Side-chain swaps in a minibinder for a CENP-V/GFA domain-containing protein

The target was a CENP-V/GFA domain-containing protein from Alphaproteobacteria.

Target sequence: MSERAEVPVYEGSCQCGAVRFTARTRLEAPFQCNCSRCRRLNAVMHSVPGDDFTLLSGGEALKIYRFNSHTIAHQFCTQCGIQPFAAGSDRAGNTVHVINVHCLDEPRYDKNAISHFNGADF

Starting minibinder sequence: SNHVSVARVFRVLRRVVRENGLEERVLEKAKRVVREFVERHGPLDRERVRALSSQLQFFFLHHGVYVDFERILLSQ

A model of the two together, with the target as the first chain:
């Protein structure tokens, strides 16, 4: 049995429910970033690569915001303002979503394991 | 031992930066991510390698580069 078949799948959403998604992850590597946007979001984030992330609905309610390096697509719901995730891609089209863990339904993780990333030094 | 050395992480970072044509200042910043992580969280056992790998992946995404550091660092 593959490692991925044993990994939990979480559902999540923005505050108003217009944007819904799933993330396959053990939530073993949560982090916070101190860049100007992430500091204001006060989000706990987790990377979810490739097909482990699925947008279920609400793509039409999302708007992309880019700043700094302009390589990360911060995505927020235009109805309630919540950012449920961001995304980055390489030239080959490989995509990684960086989810807002607080947007997951009943996230289960060790809050003492949150690491700190110095994003202000970009 | 049961942990990954900082020197080994730095060798991987140098390869990633060179192979992707990134500037040397990107390598310096990536090394800083590693040093700050180890100073704050301690030696790189298996759990901490997963956390560091997530941060490095996020760092390189800002440069348009995807690398599965967890696979690379835990495969040896």

All structures and outcomes described here were computed rather than measured, and real binding may differ.

1. Relative to the starting design, F58V made the minibinder a far poorer predicted binder. Phe58, on the binder's third helix, had rested against target Phe31, Cys33, Val98 and Phe117, whereas with valine no reliable complex could be modelled. Valine was probably too short to fill this hydrophobic pocket. The starting design remained the reference, the best design so far and the basis for the next variant.

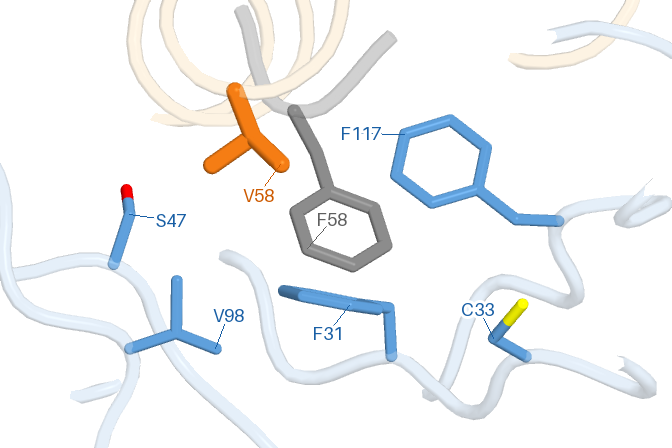
F58V beside target Phe31, Cys33, Val98 and Phe117, with the old side chain in gray, the new one in orange and target residues in blue. In every panel, a dashed line is a polar contact in that particular model; the discussion ignores those that don't recur across predictions.

2. The H41Y variant showed greatly improved predicted binding and became the reference. His41, on the binder's second helix, had lain against target Ser115. Tyrosine kept that contact and added a hydrogen bond to the backbone of target His116, suggesting that its longer reach brought a polar group to a partner histidine had missed.

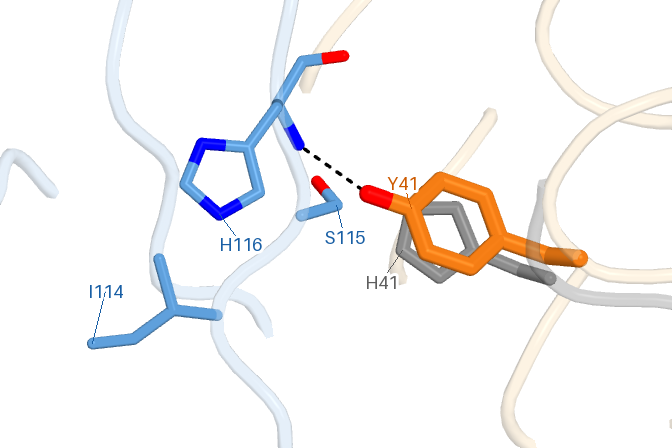
H41Y beside target Ile114, Ser115 and His116.

3. The Q55M variant was predicted to engage the target far less strongly than the reference did. Gln55, on the binder's third helix, had hydrogen-bonded to target Ser115 and the backbone of His116 while touching Phe117. Methionine lay against the same residues without those bonds, so its packing was apparently a poor substitute for the amide in this setting.

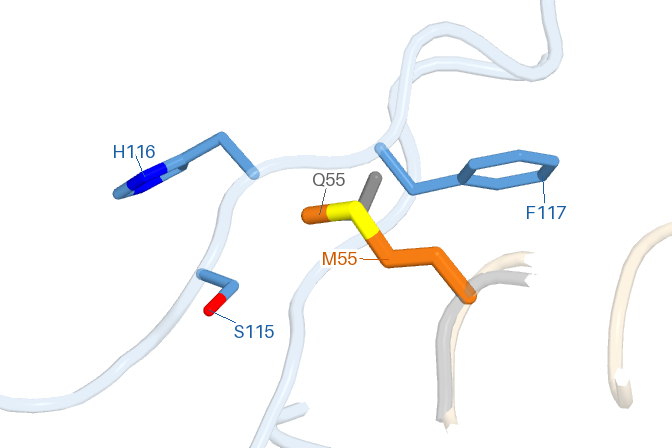
Q55M beside target Ser115, His116 and Phe117.

4. F58L seemed to diminish predicted affinity sharply. Leucine still reached target Phe31 and Phe117 but no longer met Cys33 or Val98. Binder Ser54 also lost its hydrogen bond to the backbone of target Ala29, and binder Leu61 parted from target Ile72. An underfilled pocket may have loosened the neighboring parts of the helix.

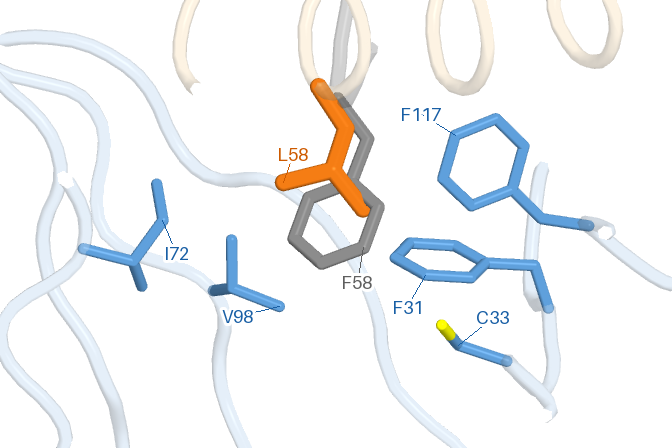
F58L beside target Phe31, Cys33, Ile72, Val98 and Phe117.

5. Introducing F37Y brought a decline in predicted binding. Either ring at this position on the binder's second helix only grazed target Ser115. Elsewhere, binder Tyr66 gained contact with target Pro49, and binder Glu36 no longer sat near the like charge of target Asp121. These changes did not explain the decline.

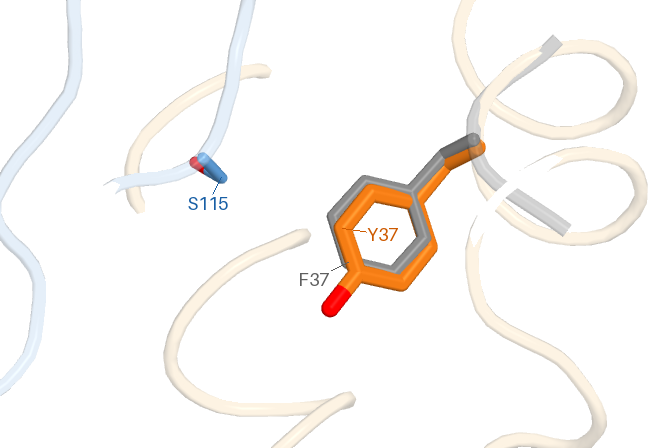
F37Y beside target Ser115.

6. Relative to the reference, F37D with F58A made a far poorer predicted binder, for which no dependable bound arrangement emerged. Alanine removed the ring that had occupied the target's pocket, and aspartate put a charge in place of a hydrophobic residue with little target contact. The earlier swaps at binder position 58 cast suspicion on alanine, but the effects were not separated.

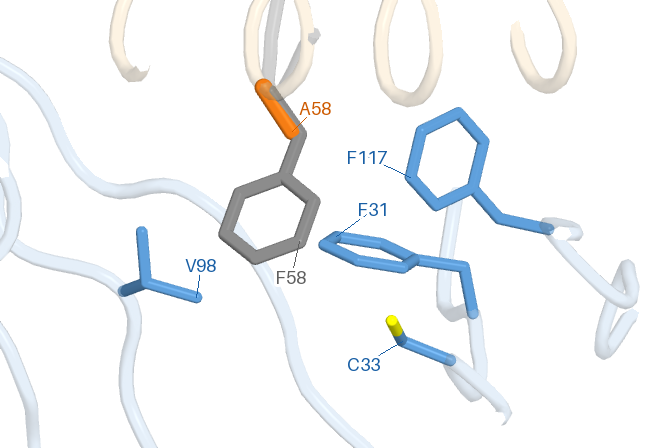
F58A, with the variant laid onto the earlier design's pose, beside target Phe31, Cys33, Val98 and Phe117.

7. The F58W variant showed improved predicted binding and became the reference, carrying H41Y with it. Tryptophan preserved the contacts with target Phe31, Cys33, Val98 and Phe117 and extended to Met45 and Ile72. The larger indole ring probably filled hydrophobic space that phenylalanine had left open. The close approach of binder Glu36 to target Asp121 also disappeared.

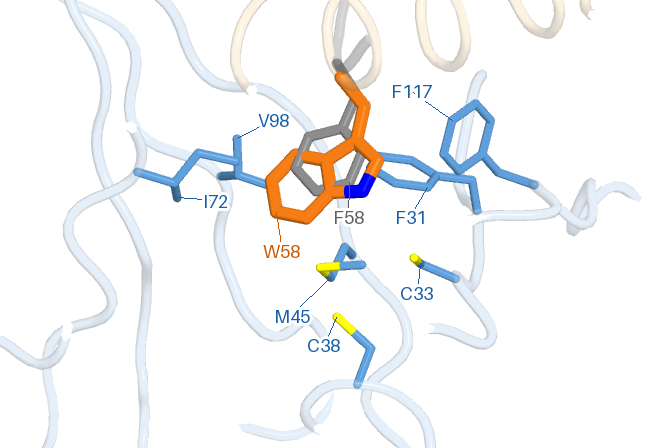
F58W beside target Phe31, Cys33, Met45, Ile72, Val98 and Phe117.

8. The variant with Y41Q and Q55L was predicted to engage the target about as strongly as the reference did, and was not kept. Binder Gln41 found no lasting partner, while Leu55 gave up glutamine's hydrogen bonds and nestled against target Phe31, Ser115, His116 and Phe117. Binder Val33 and Arg40 lost touch with target Phe117 and His116, respectively, and binder Arg50 settled against target Glu28. Leucine's reach to Phe31, which methionine had lacked, may have helped offset the losses.

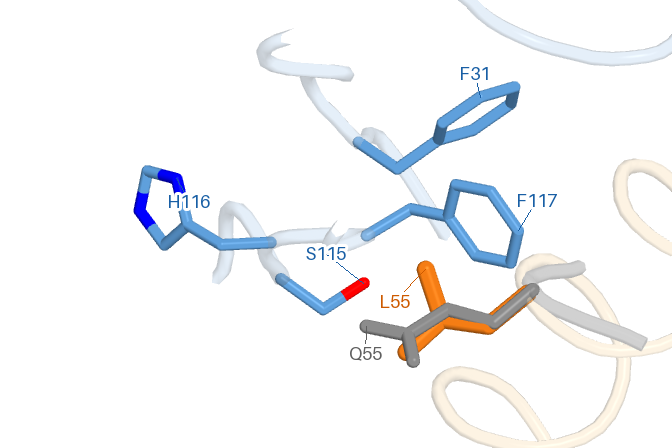
Q55L beside target Phe31, Ser115, His116 and Phe117.

9. N20L seemed to leave predicted affinity intact, and the reference stood. Asn20, on the binder's first helix, had hydrogen-bonded to target Arg91. Leucine leaned on that arginine and bonded to it through the backbone, while binder Tyr66 gained a main-chain hydrogen bond with target Ser89. The added contacts brought no evident benefit.

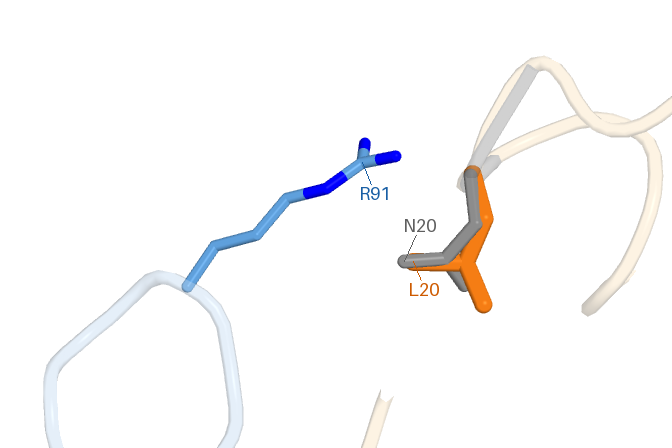
N20L beside target Arg91.

10. Introducing Q55I and W58Y together produced a decline in computed binding. Binder Ile55 touched target Phe117 but could not replace the hydrogen bonds to Ser115 and His116. Binder Tyr58 held most of tryptophan's pocket contacts but missed target Ile72. The lost bonds, the smaller ring or both could have been responsible.

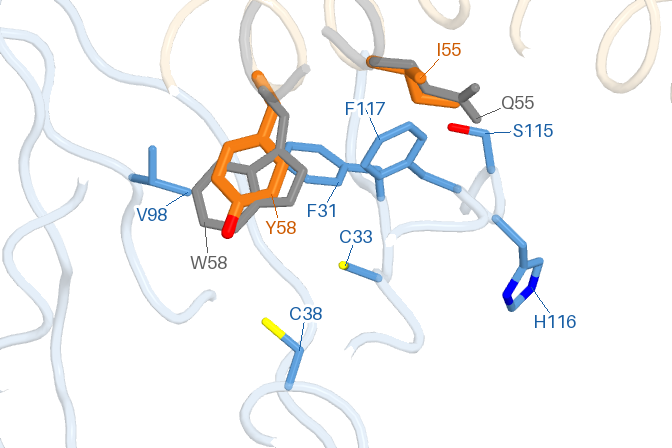
W58Y and Q55I beside target Phe31, Cys33, Val98, Ser115, His116 and Phe117.

11. Relative to the reference, S54Q with Q57I made a better predicted binder, and both third-helix swaps were carried forward. Binder Ser54 had hydrogen-bonded to the backbone of target Ala29. Glutamine instead stretched across target Ala29, Phe31, His46 and Ser47, bonding to the side chain and backbone of Ser47. At binder position 57, isoleucine replaced a hydrogen bond to that serine with packing. Binder Arg50 and Trp58 also gained packing against target Glu28 and Ala86, respectively. The pair plausibly fitted better around Ser47, though neither swap could be credited alone.

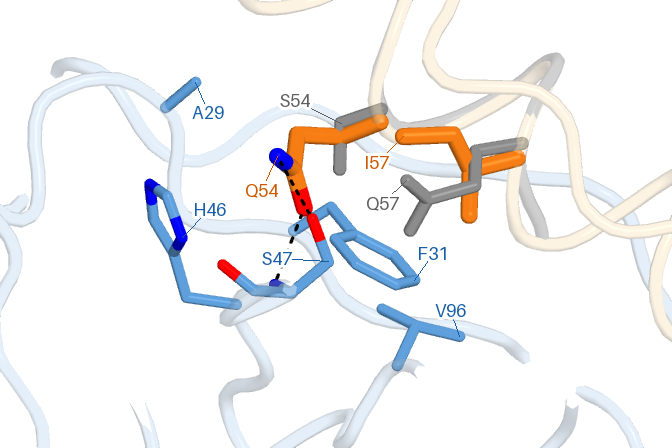
S54Q and Q57I beside target Ala29, Phe31, His46, Ser47 and Val96.

12. The variant with V33M and Q54Y showed reduced binding in the prediction. Binder Tyr54 lost the hydrogen bonds to target Ser47 and the contact with Phe31, while binder Trp58 drew away from target Cys33. On the binder's second helix, Met33 touched target Phe117 as valine had, and binder Lys29 gained contacts with target Asp121. Loss of the amide at position 54 was a plausible cause, but it was not isolated.

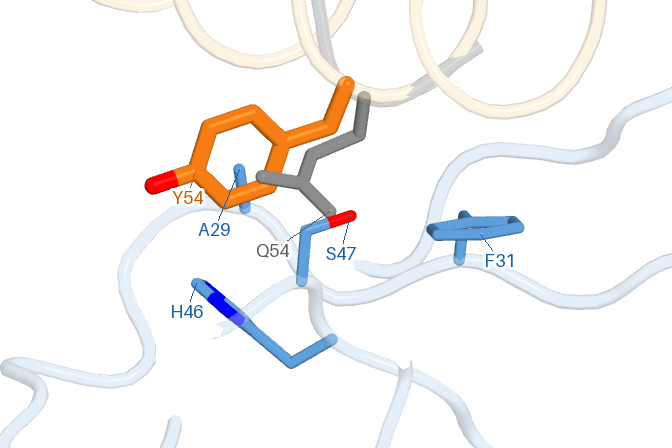
Q54Y beside target Ala29, Phe31, His46 and Ser47.

13. The variant with Q54T and W58A was expected to engage the target far less strongly than the reference did, and could not be placed on it with confidence. Binder Gln54 had bonded to target Ser47, and binder Trp58 had filled a pocket that now included target His74 and Ala86. Shortening both presumably removed much of the interface's core.

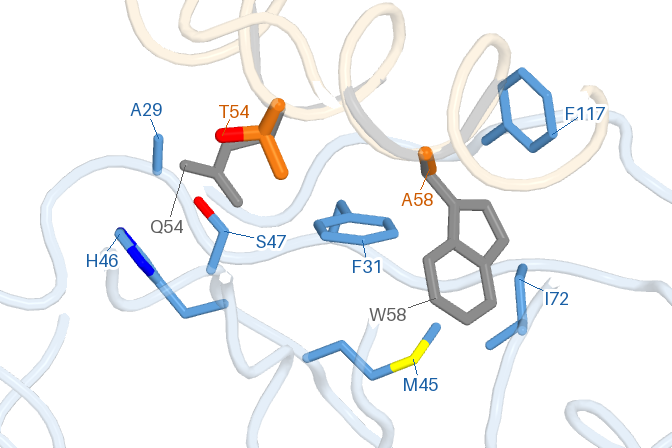
W58A and Q54T, with the variant laid onto the earlier design's pose, beside target Ala29, Phe31, Met45, Ser47, Ile72 and Phe117.

14. R50P with F59R seemed to leave modelled affinity intact, and neither third-helix swap was retained. Proline gave up the salt bridge from binder Arg50 to target Glu28 and only brushed target Ala29. Binder Arg59 lay against target Phe117 and Phe122 as phenylalanine had, consistent with arginine's ability to stack on aromatic rings. Shifts elsewhere, including a new hydrogen bond from binder Glu36 to target Asn118, may have offset any cost.

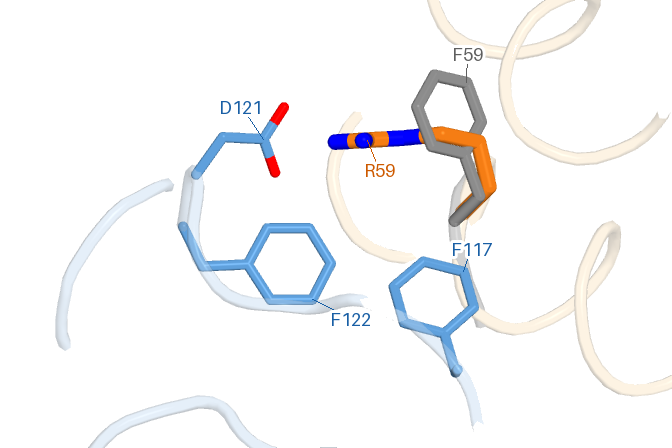
F59R beside target Phe117, Asp121 and Phe122.

15. Introducing R40S and I57V gave no appreciable shift in predicted binding, so the reference stayed. Serine on the binder's second helix lost arginine's contact with target His116, and valine scarcely reached target Ser47, where isoleucine had packed. Both contacts appeared to contribute little.

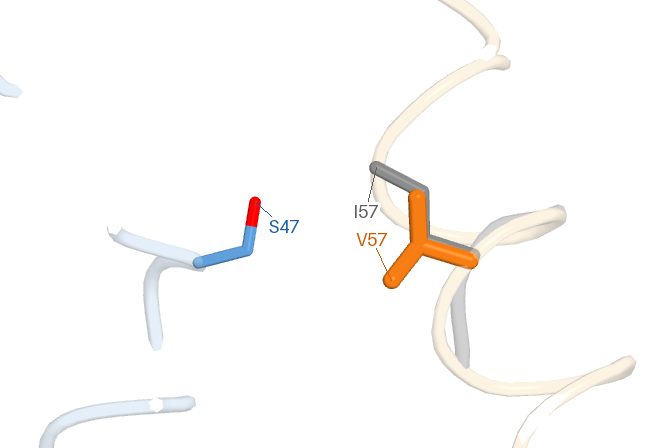
I57V beside target Ser47.

16. Relative to the reference, N20Q made a roughly equivalent predicted binder and was set aside. Binder Asn20 had no persistent target contact in this reference, while glutamine bonded through its backbone to target Arg91. As with leucine, engaging that arginine seemed to matter little.

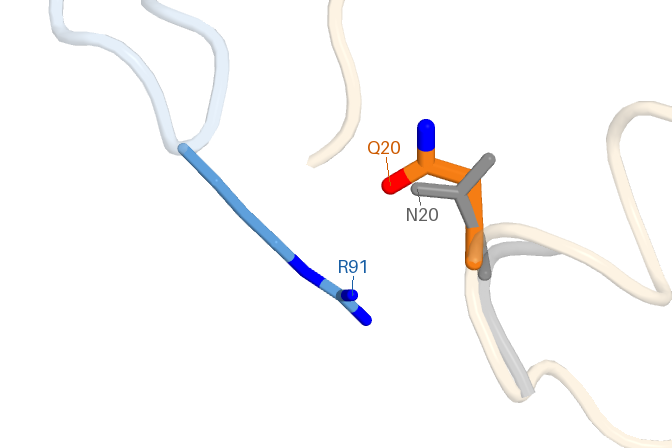
N20Q beside target Arg91.

17. The variant with Q54V and H63N showed reduced predicted binding. Binder Val54 still met target Ala29 and Phe31 but lost His46 and the hydrogen bonds to Ser47. Further along the third helix, binder Asn63 skimmed target Thr71 as histidine had. New contacts elsewhere, such as binder Val33 with target Phe122, did not make up the difference. Suspicion again fell on the missing glutamine, although the accompanying swap left room for doubt.

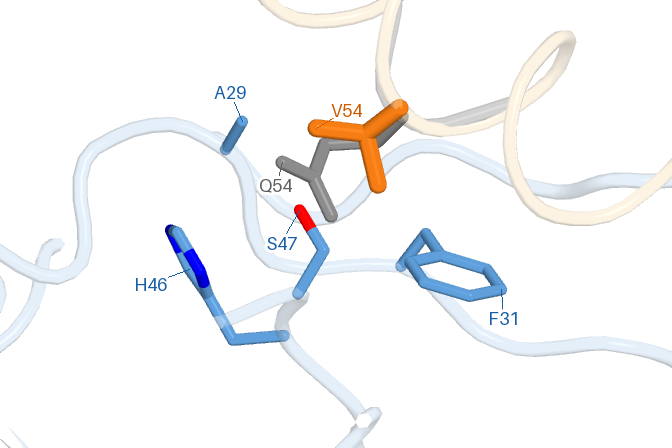
Q54V beside target Ala29, Phe31, His46 and Ser47.

18. The E19D variant was computed to engage the target about as strongly as the reference did, and was not adopted. Glu19, on the binder's first helix, had no stable target partner, and aspartate came only marginally within reach of target Arg91. Shortening an acidic side chain at the rim apparently changed little.

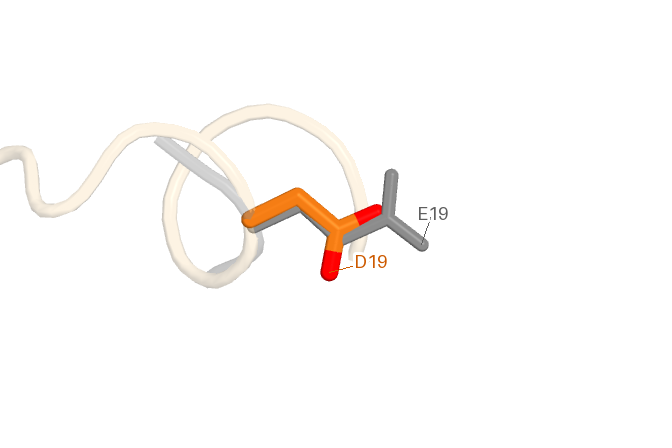
E19D, with no target residue near enough to be drawn.

19. R40N seemed to leave predicted affinity intact, and the reference was unchanged. Asparagine lost the contact between binder Arg40 and target His116, as serine had, which reinforced the inference that this contact was dispensable.

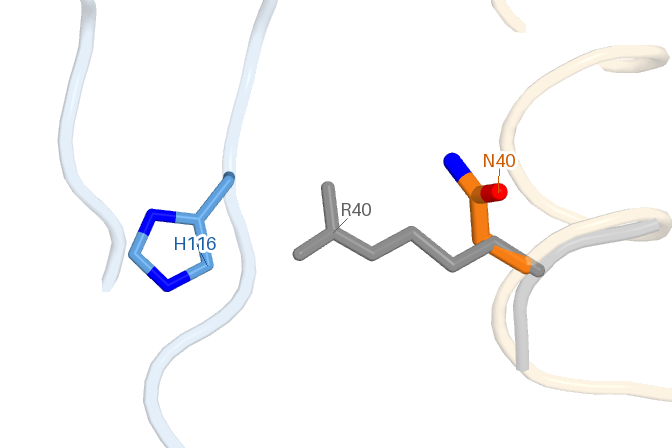
R40N beside target His116.

The best design overall was variant 11, which carried H41Y, S54Q, Q57I and F58W. Its interface was modelled with confidence, and its predicted binding was far better than that of the starting design.

Final sequence: SNHVSVARVFRVLRRVVRENGLEERVLEKAKRVVREFVERYGPLDRERVRALSQQLIWFFLHHGVYVDFERILLSQ

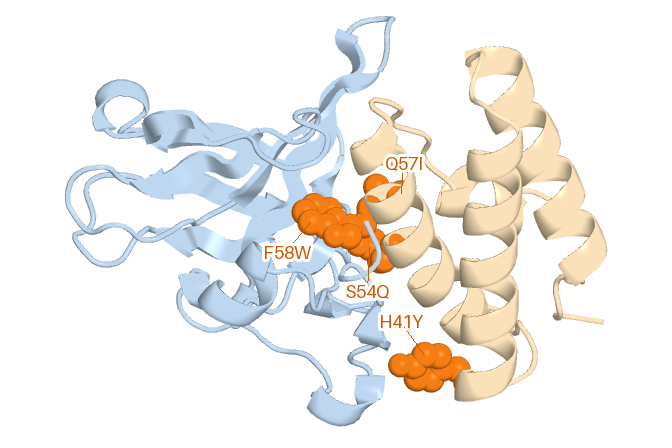
The whole final complex, with the target in pale blue, the binder in pale orange and the side chains that differ from the start as orange spheres.

Above all, the predictions favored a large aromatic side chain at binder position 58, preferably tryptophan, in the pocket lined by target Phe31, Cys33, Met45, Ile72, Val98 and Phe117. Around it they favored side chains that both packed and hydrogen-bonded: binder Tyr41 and Gln55 against target Ser115 and His116, and binder Gln54, introduced with Ile57, against target Ser47. Binder Leu61, His62 and Tyr66 extended the interface toward target Thr71, Ile72 and Val96 but were never varied, while binder positions 19, 20 and 40 tolerated the swaps tried.

The predictions disfavored smaller aliphatic residues at binder position 58, methionine at 55 and tyrosine at 37, along with every paired swap that replaced Gln54. Glutamine was the safest choice at 55, although leucine was tolerated in the company of Gln41 and Trp58.